Minibinder variants against the F5/8 type C domain of mouse EGF-like repeat and discoidin I-like domain-containing protein 3

Target sequence: CSGPLGIEGGIISNQQITASSTHRALFGLQKWYPYYARLNKKGLINAWTAAENDRWPWIQINLQRKMRVTGVITQGAKRIGSPEYIKSYKIAYSNDGKTWAMYKVKGTNEEMVFRGNVDNNTPYANSFTPPIKAQYVRLYPQICRRHCTLRMELLGC

Starting binder: SLEVEEQDLNASDRSLREARRFLIYASRQLAKLKAPEARRIRRQMLILLRKLPGFKRMSREERVAFVRAFKRTFFRFVKFREELAAQKAANQ

The predicted pose of the binder on its target:
Amino acid sequence: CSGPLGIEGGIISNQQITASSTHRALFGLQKWYPYYARLNKKGLINAWTAAENDRWPWIQINLQRKMRVTGVITQGAKRIGSPEYIKSYKIAYSNDGKTWAMYKVKGTNEEMVFRGNVDNNTPYANSFTPPIKAQYVRLYPQICRRHCTLRMELLGC
Amino acid sequence: SLEVEEQDLNASDRSLREARRFLIYASRQLAKLKAPEARRIRRQMLILLRKLPGFKRMSREERVAFVRAFKRTFFRFVKFREELAAQKAANQ
């Protein structure tokens, strides 16, 4: 139960990927939409970036049904020649998209801070032990290099 | 869209630095190409690059004109890249 859930491959559609904000660059000519946050996406605009004025950024995947989510892969991007990535993040999950639980450090009530990326291109994987059983998964960037810029995949079944 | 929005006219220093970074990056890419269209687009980008430091001192009408020229140049650049990619694919 560790295969890709389909962000990279497109099984998870654009409408299933939403965010708190979308960064507007170049006078609105480039919008770094959440549905661009697909692992290994190529192109000029190839990732999600949160808006600069977003004080609580998040990106959300609606899996459309309760699924067993066993991990996440994160990746940064080079935005207009500038490397950007999320250095650390928290994960939340929900079955209705309204009531959210934060993923906790096992055996405690502390919200887990996952190590993220250290460069703009190398994917980095984290496991959920125990797995998440939910329809909705959110990623909350905590520390970012320049901007909170992300490509990602979810793992599970 | 070529539409100029109010927030474009009030672009932050960070947004303007980002636009500058794009103009430098794109100009360098075009300089590697021999096509006459690449030279014409690059010339336009260099004009925009020279004007950009003065953006906040421009009148409202001047800022509108700058943003329109920037957007027009961007779309010309994107179209040119797409045409090159299509020509390369057709030749293989």

All structures and outcomes here are computed predictions, and none has been checked by experiment.

1. With Q7E/R57S/V67I in place, the binder is predicted to bind better than the starting design, and all three mutations carry forward. Binder Glu7 turns a hydrogen bond to target Arg24 into a salt bridge, while the larger Ile67 lies against target Phe27, as valine does. Position 57 has no stable contact either way. Charge pairing or fuller packing could help, but neither is tested alone.

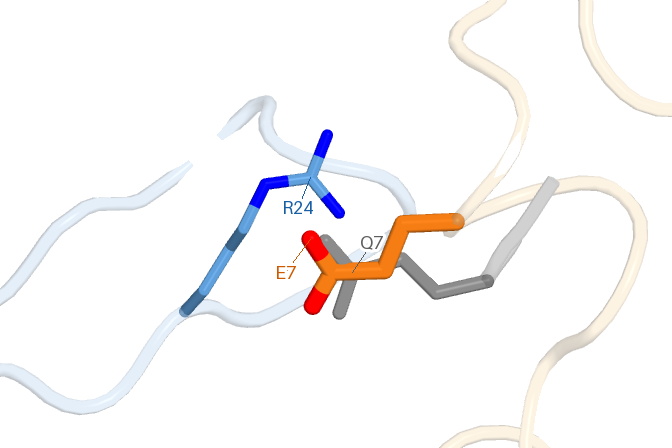
Q7E beside target Arg24, with the old side chain gray, the new one orange and the target residue blue. In every panel, a dashed line is a polar contact in that particular model; only those that persist from model to model count as bonds in the text.

2. When Y25H/R81M is introduced into the best design so far, predicted binding weakens, so the pair is dropped. Binder Tyr25 rests on target Ile80 and Gly81, and the smaller histidine holds neither. Met81 gives up only a glancing contact with target Leu44, making the lost tyrosine the likelier cause.

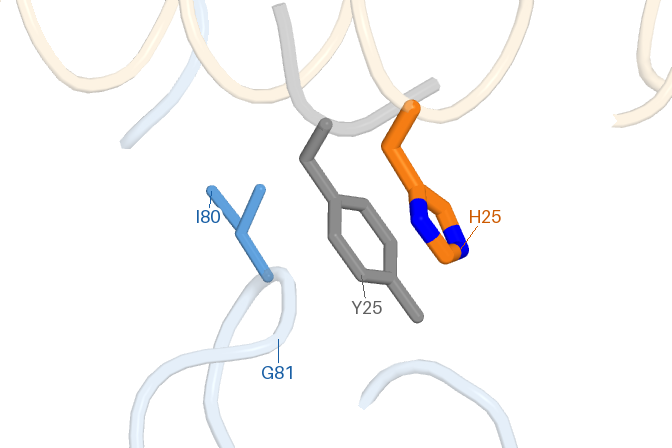
Y25H with target Ile80 and Gly81.

3. With R14H/K71R, the modelled association seems to hold, and the best design so far stands. Binder His14 trades a salt bridge with target Glu52 for a hydrogen bond to target His147. Arg71 still hydrogen-bonds to the backbone of target Phe27, but stops packing against that residue and approaches the like-charged target Arg24. Together these shifts appear tolerable.

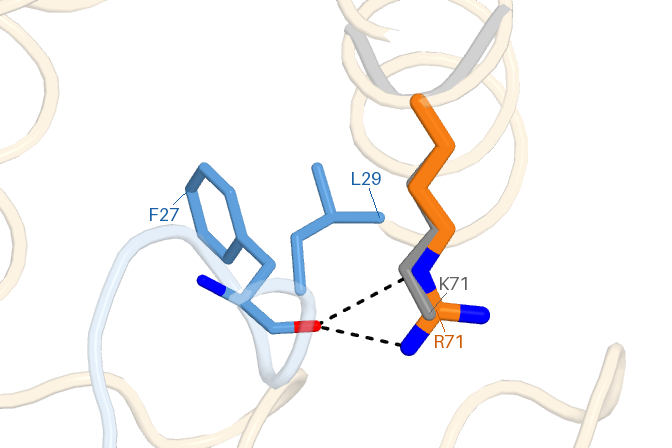
K71R with target Phe27 and Leu29.

4. Carrying A11W/Y25R/F66V, the binder is expected to bind worse, and the set is discarded. Binder Trp11 gains packing against target Leu26 and Phe27, but shrinking Phe66 to valine removes another Phe27 contact. Arg25 still reaches target Ile80 and Gly81, now bringing a charge to a nonpolar spot. Losing either aromatic ring could explain the decline.

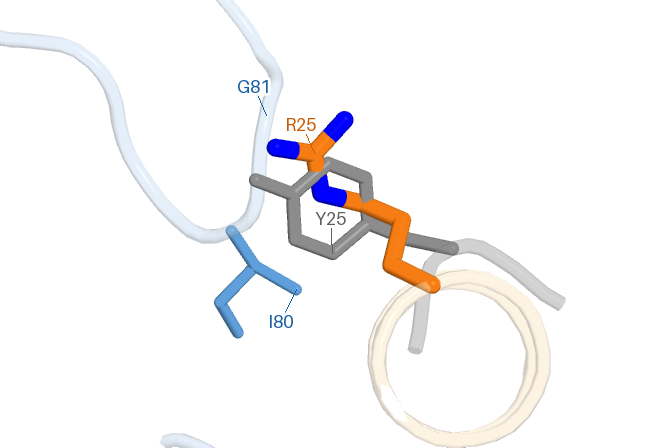
Y25R with target Ile80 and Gly81.

5. When E5W/E18M/F70V goes in, computed binding is greatly weakened, and nothing is kept. Binder Trp5 cannot form the salt bridge to target Arg24. Met18 touches target His23 but loses both the hydrogen bond to it and the salt bridge to target Arg79, while Val70 falls short of target Leu29. The polar and packing losses may add up.

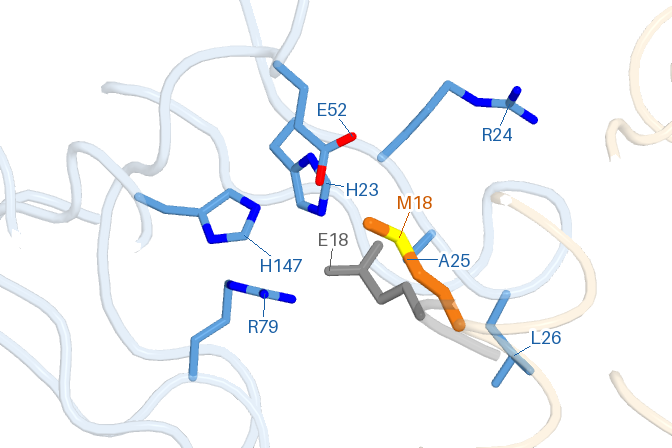
E18M among target residues including His23, Glu52 and Arg79.

6. With D8N/E18Q/F70W, the predicted association seems to deteriorate sharply, and the variant is set aside. The binder cannot be placed reliably, so there are no new contacts to read. Neutralizing the acids that pair with target Arg24 and Arg79 is a possible cause, as is enlarging the ring that meets target Leu26, Phe27 and Leu29.

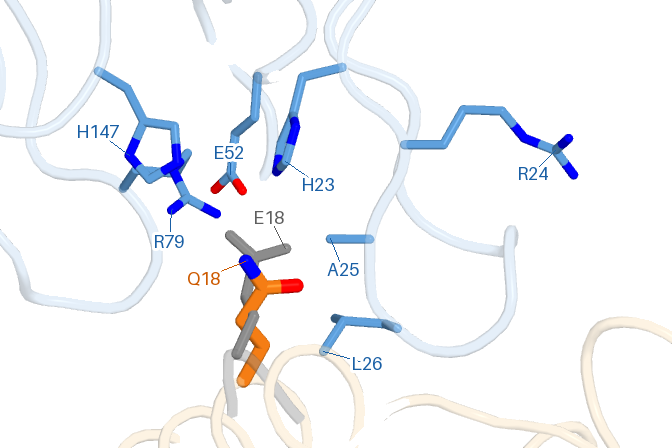
E18Q with target residues including His23, Arg24 and Arg79.

7. With E7D/R14H in place, the binder is predicted to bind about the same, so neither mutation is adopted. The shorter binder Asp7 only grazes target Arg24, and His14 again exchanges the salt bridge with target Glu52 for a hydrogen bond to target His147. Neither original charge pair looks essential, although a new one between binder Glu5 and target Lys31 may compensate.

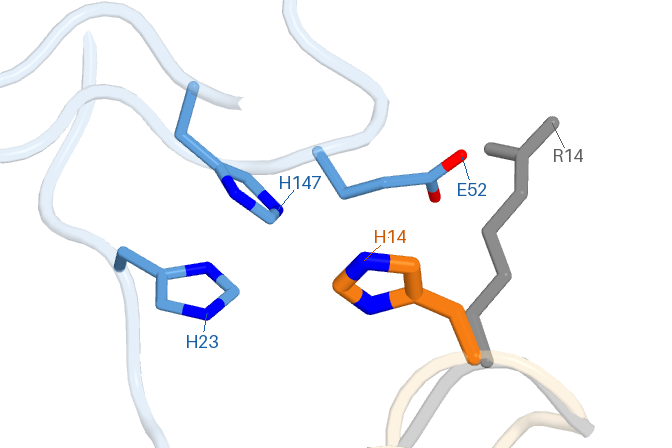
R14H with target His23, Glu52 and His147.

8. When E5S/K71R/Q87E enters the best design so far, modelled binding falls steeply, and the mutations are dropped. Binder Ser5 loses the salt bridge to target Arg24, and the unmutated Asp8 loses its own as well. Position 87 makes no lasting contact, and K71R is tolerated in round 3, so suspicion falls on the loosened grip around Arg24.

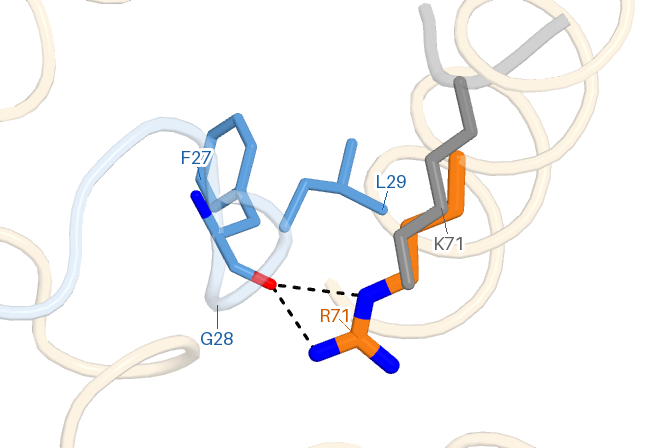
K71R with target Phe27, Gly28 and Leu29.

9. With F74Y/R81L, the computed association seems to improve, giving a new best design so far. Binder Tyr74 keeps the ring contacts with target Leu26 and Leu29, adds target Gln30 and Leu44, and hydrogen-bonds to Gln30. Tyrosine suits a greasy patch with a polar edge. Leu81 has no persistent contact here, so Tyr74 is the likelier contributor, though it is not isolated.

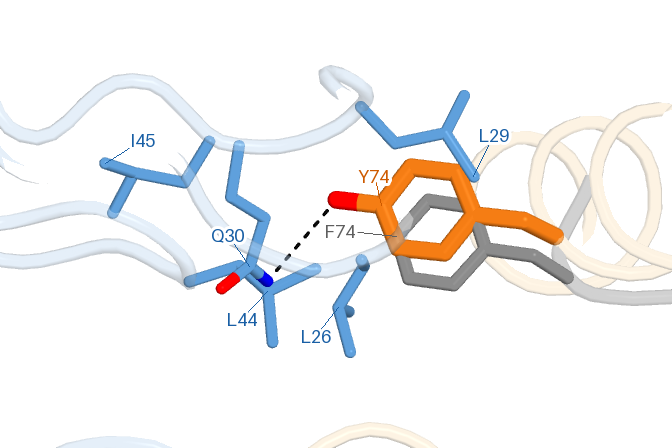
F74Y with target Leu26, Leu29, Gln30, Leu44 and Ile45.

10. Carrying A19T/K56R, the binder is expected to bind much as before, and the pair is left out. Binder Ala19 sits against target Phe27, whereas the branched, more polar threonine only brushes it and target Leu26. Position 56 stays off the interface. Binder Lys71 loses its hydrogen bond to the Phe27 backbone at no apparent cost.

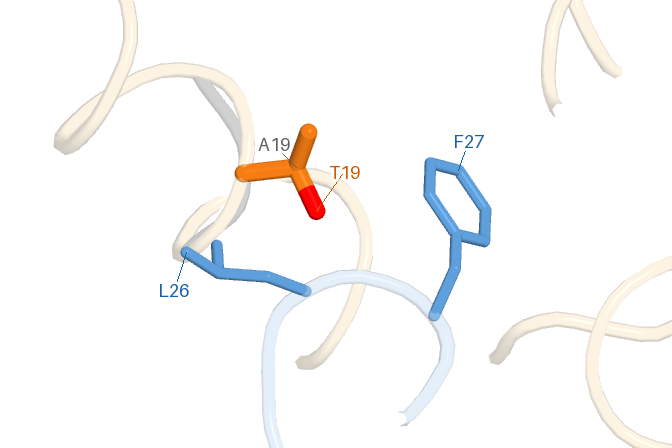
A19T with target Leu26 and Phe27.

11. When R14S/G54S is introduced, predicted binding is essentially unchanged, and the best design so far stays. Binder Ser14 replaces the salt bridge to target Glu52 with a hydrogen bond, and position 54 engages nothing on the target. As with histidine, a neutral polar side chain seems sufficient at position 14.

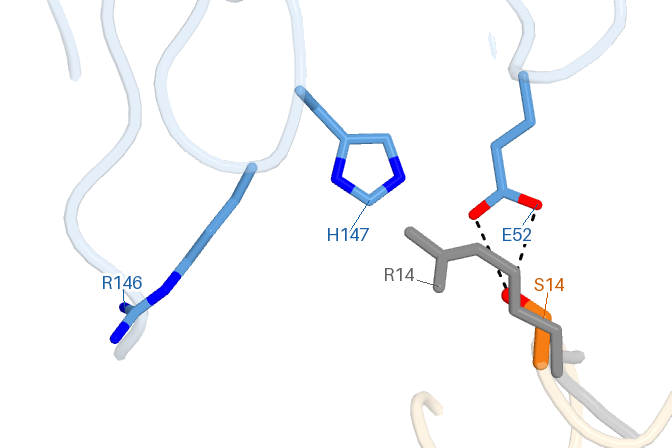
R14S with target Glu52, Arg146 and His147.

12. With E5D/A11V/I67V, the modelled association seems to hold, and the set is not retained. Binder Asp5 makes no steady contact with target Arg24, but Asp8 keeps its salt bridge. Val11 and Val67 both meet target Phe27, while Ala19 loses touch with it. Either isoleucine at 67 matters little, or Val11 makes up the difference.

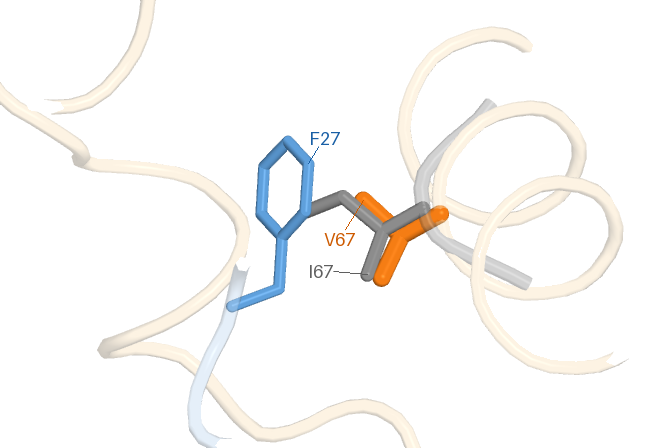
I67V with target Phe27.

13. With E5D/E7Q/A26Y in place, the binder is predicted to bind better, and this becomes the best design so far. Binder Tyr26 reaches target Leu44, which alanine does not, and binder Phe77 joins it there. Asp5 keeps the salt bridge to target Arg24 this time, while Gln7 retains only packing. Since the Arg24 side gains nothing obvious, covering the hydrophobic Leu44 is the most plausible benefit.

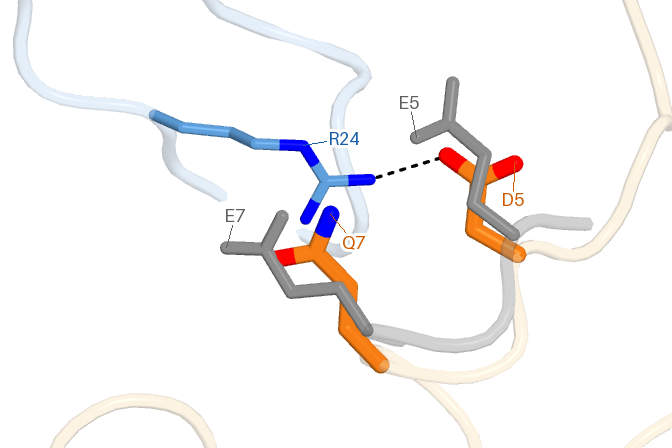
E7Q and E5D with target Arg24.

14. When R21I/F70W/K71E goes in, computed binding is much weaker, and all three are discarded. Binder Ile21 cannot make arginine's hydrogen bonds to the backbone of target Arg79 and Ile80. Glu71 keeps target Leu29 but loses target Phe27. Trp70 preserves its packing partners and adds a hydrogen bond to the target Leu26 backbone, so the contacts point more toward positions 21 and 71, without clearing tryptophan.

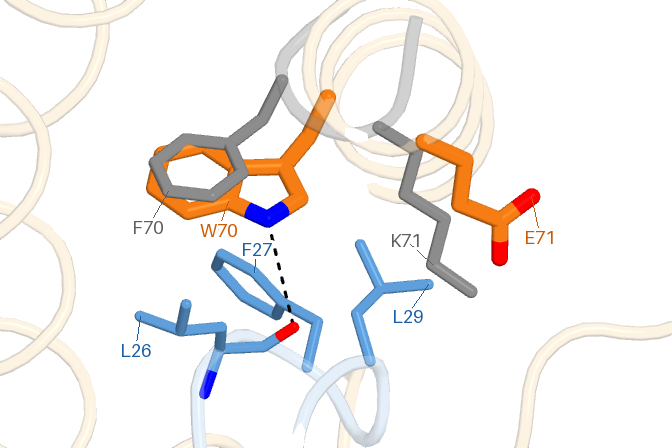
F70W and K71E with target Leu26, Phe27 and Leu29.

15. With Q7K/A89K, the predicted association seems to hold, leaving the best design so far unchanged. Binder Lys7 lies along target Arg24 despite their like charges, and the Asp5 salt bridge disappears. Position 89 is out of contact. New packing of binder Tyr25 and Tyr26 against target Ile80 may offset the poorer electrostatics.

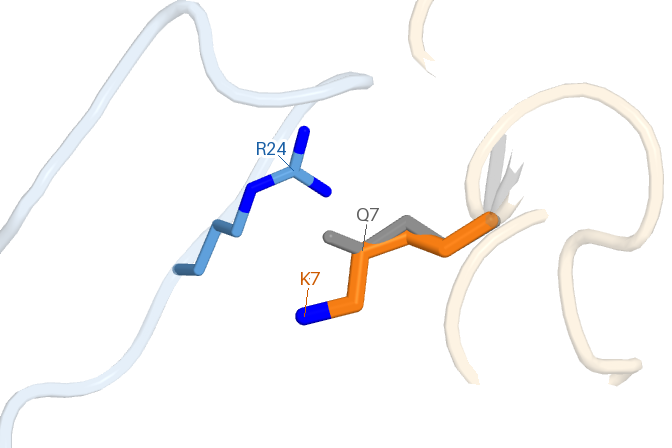
Q7K with target Arg24.

16. Carrying D5T/A19R, the binder is expected to bind worse, so the pair is dropped. Binder Thr5 lets go of target Arg24, and the Asp8 salt bridge goes too, echoing round 8. Arg19 contacts target Leu26 and Phe27, but binder Leu16 loses Phe27. A bulky, charged residue may fit this hydrophobic spot poorly, so either mutation could be responsible.

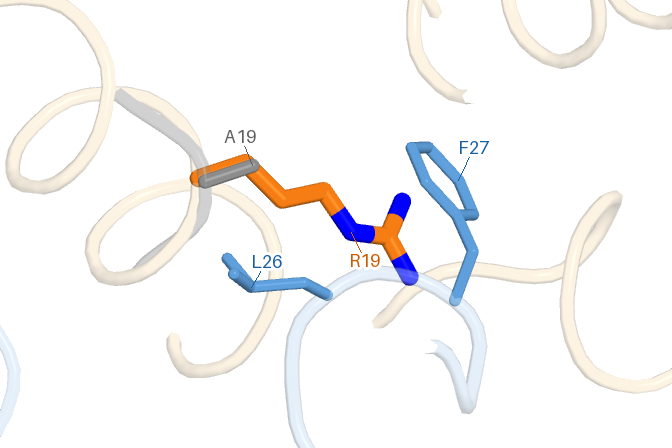
A19R with target Leu26 and Phe27.

17. When F22Q/K71E/Y74F is introduced, modelled binding is severely weakened, and the set is rejected. Binder Phe74 keeps its packing but lacks the hydroxyl that bonds to target Gln30. Gln22 picks up a bond to Gln30, at the price of putting a polar amide beside target Leu26 and Ile80. Glu71 again loses target Phe27, and binder Arg21 loses its hydrogen bonds to the target backbone. The blame cannot be pinned on one mutation.

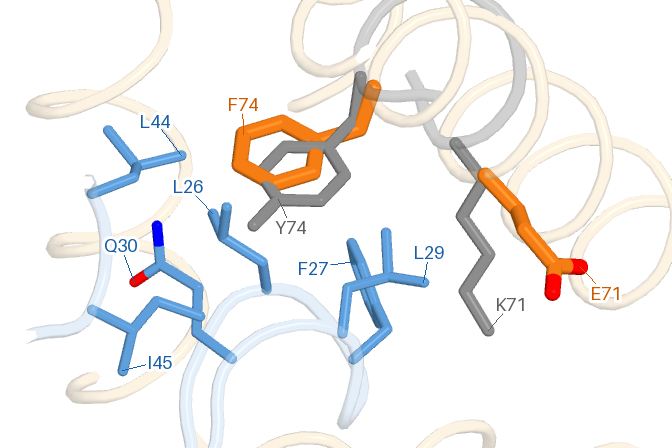
Y74F and K71E with target residues including Phe27, Leu29, Gln30 and Leu44.

The best design overall comes from round 13 and carries E5D/A26Y/R57S/V67I/F74Y/R81L, with position 7 back at glutamine. Its interface is confidently modelled, and it is predicted to bind far better than the start.

Final binder: SLEVDEQDLNASDRSLREARRFLIYYSRQLAKLKAPEARRIRRQMLILLRKLPGFKSMSREERVAFIRAFKRTYFRFVKFLEELAAQKAANQ

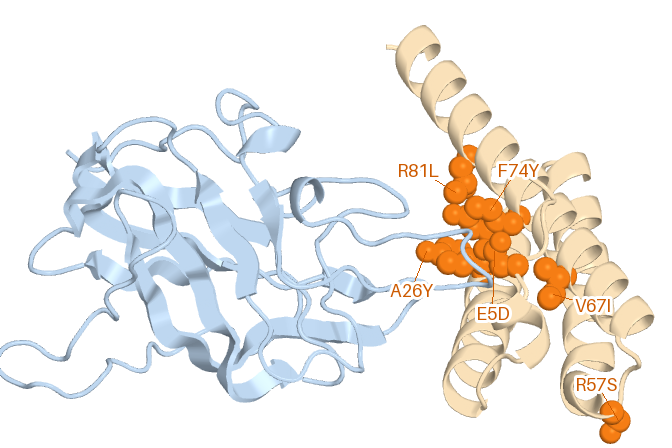
The final complex, with the target pale blue, the binder pale orange and side chains that differ from the start as orange spheres.

The predictions favor a hydrophobic, largely aromatic surface around target Leu26, Phe27 and Leu29. Binder Phe22, Phe66, Phe70 and Phe75 supply it, helped by Leu16, a small Ala19, isoleucine or valine at 67, and lysine or arginine at 71. They also favor binder tyrosines at the edges: Tyr74 for target Gln30, Tyr26 for target Leu44 and Tyr25 for target Gly81.

On the polar side, the favored designs keep acids at binder positions 5 and 8 facing target Arg24, Glu18 for target His23 and Arg79, and Arg21 for the backbone of target Arg79 and Ile80. Binder positions 7 and 14 accept several polar side chains.

The predictions argue against removing those acids or Arg21, replacing the interface aromatics with small or polar residues, and introducing Arg19, Trp70 or Glu71 into the binder. Each of these appears only alongside other mutations, so treat the individual warnings as inferences.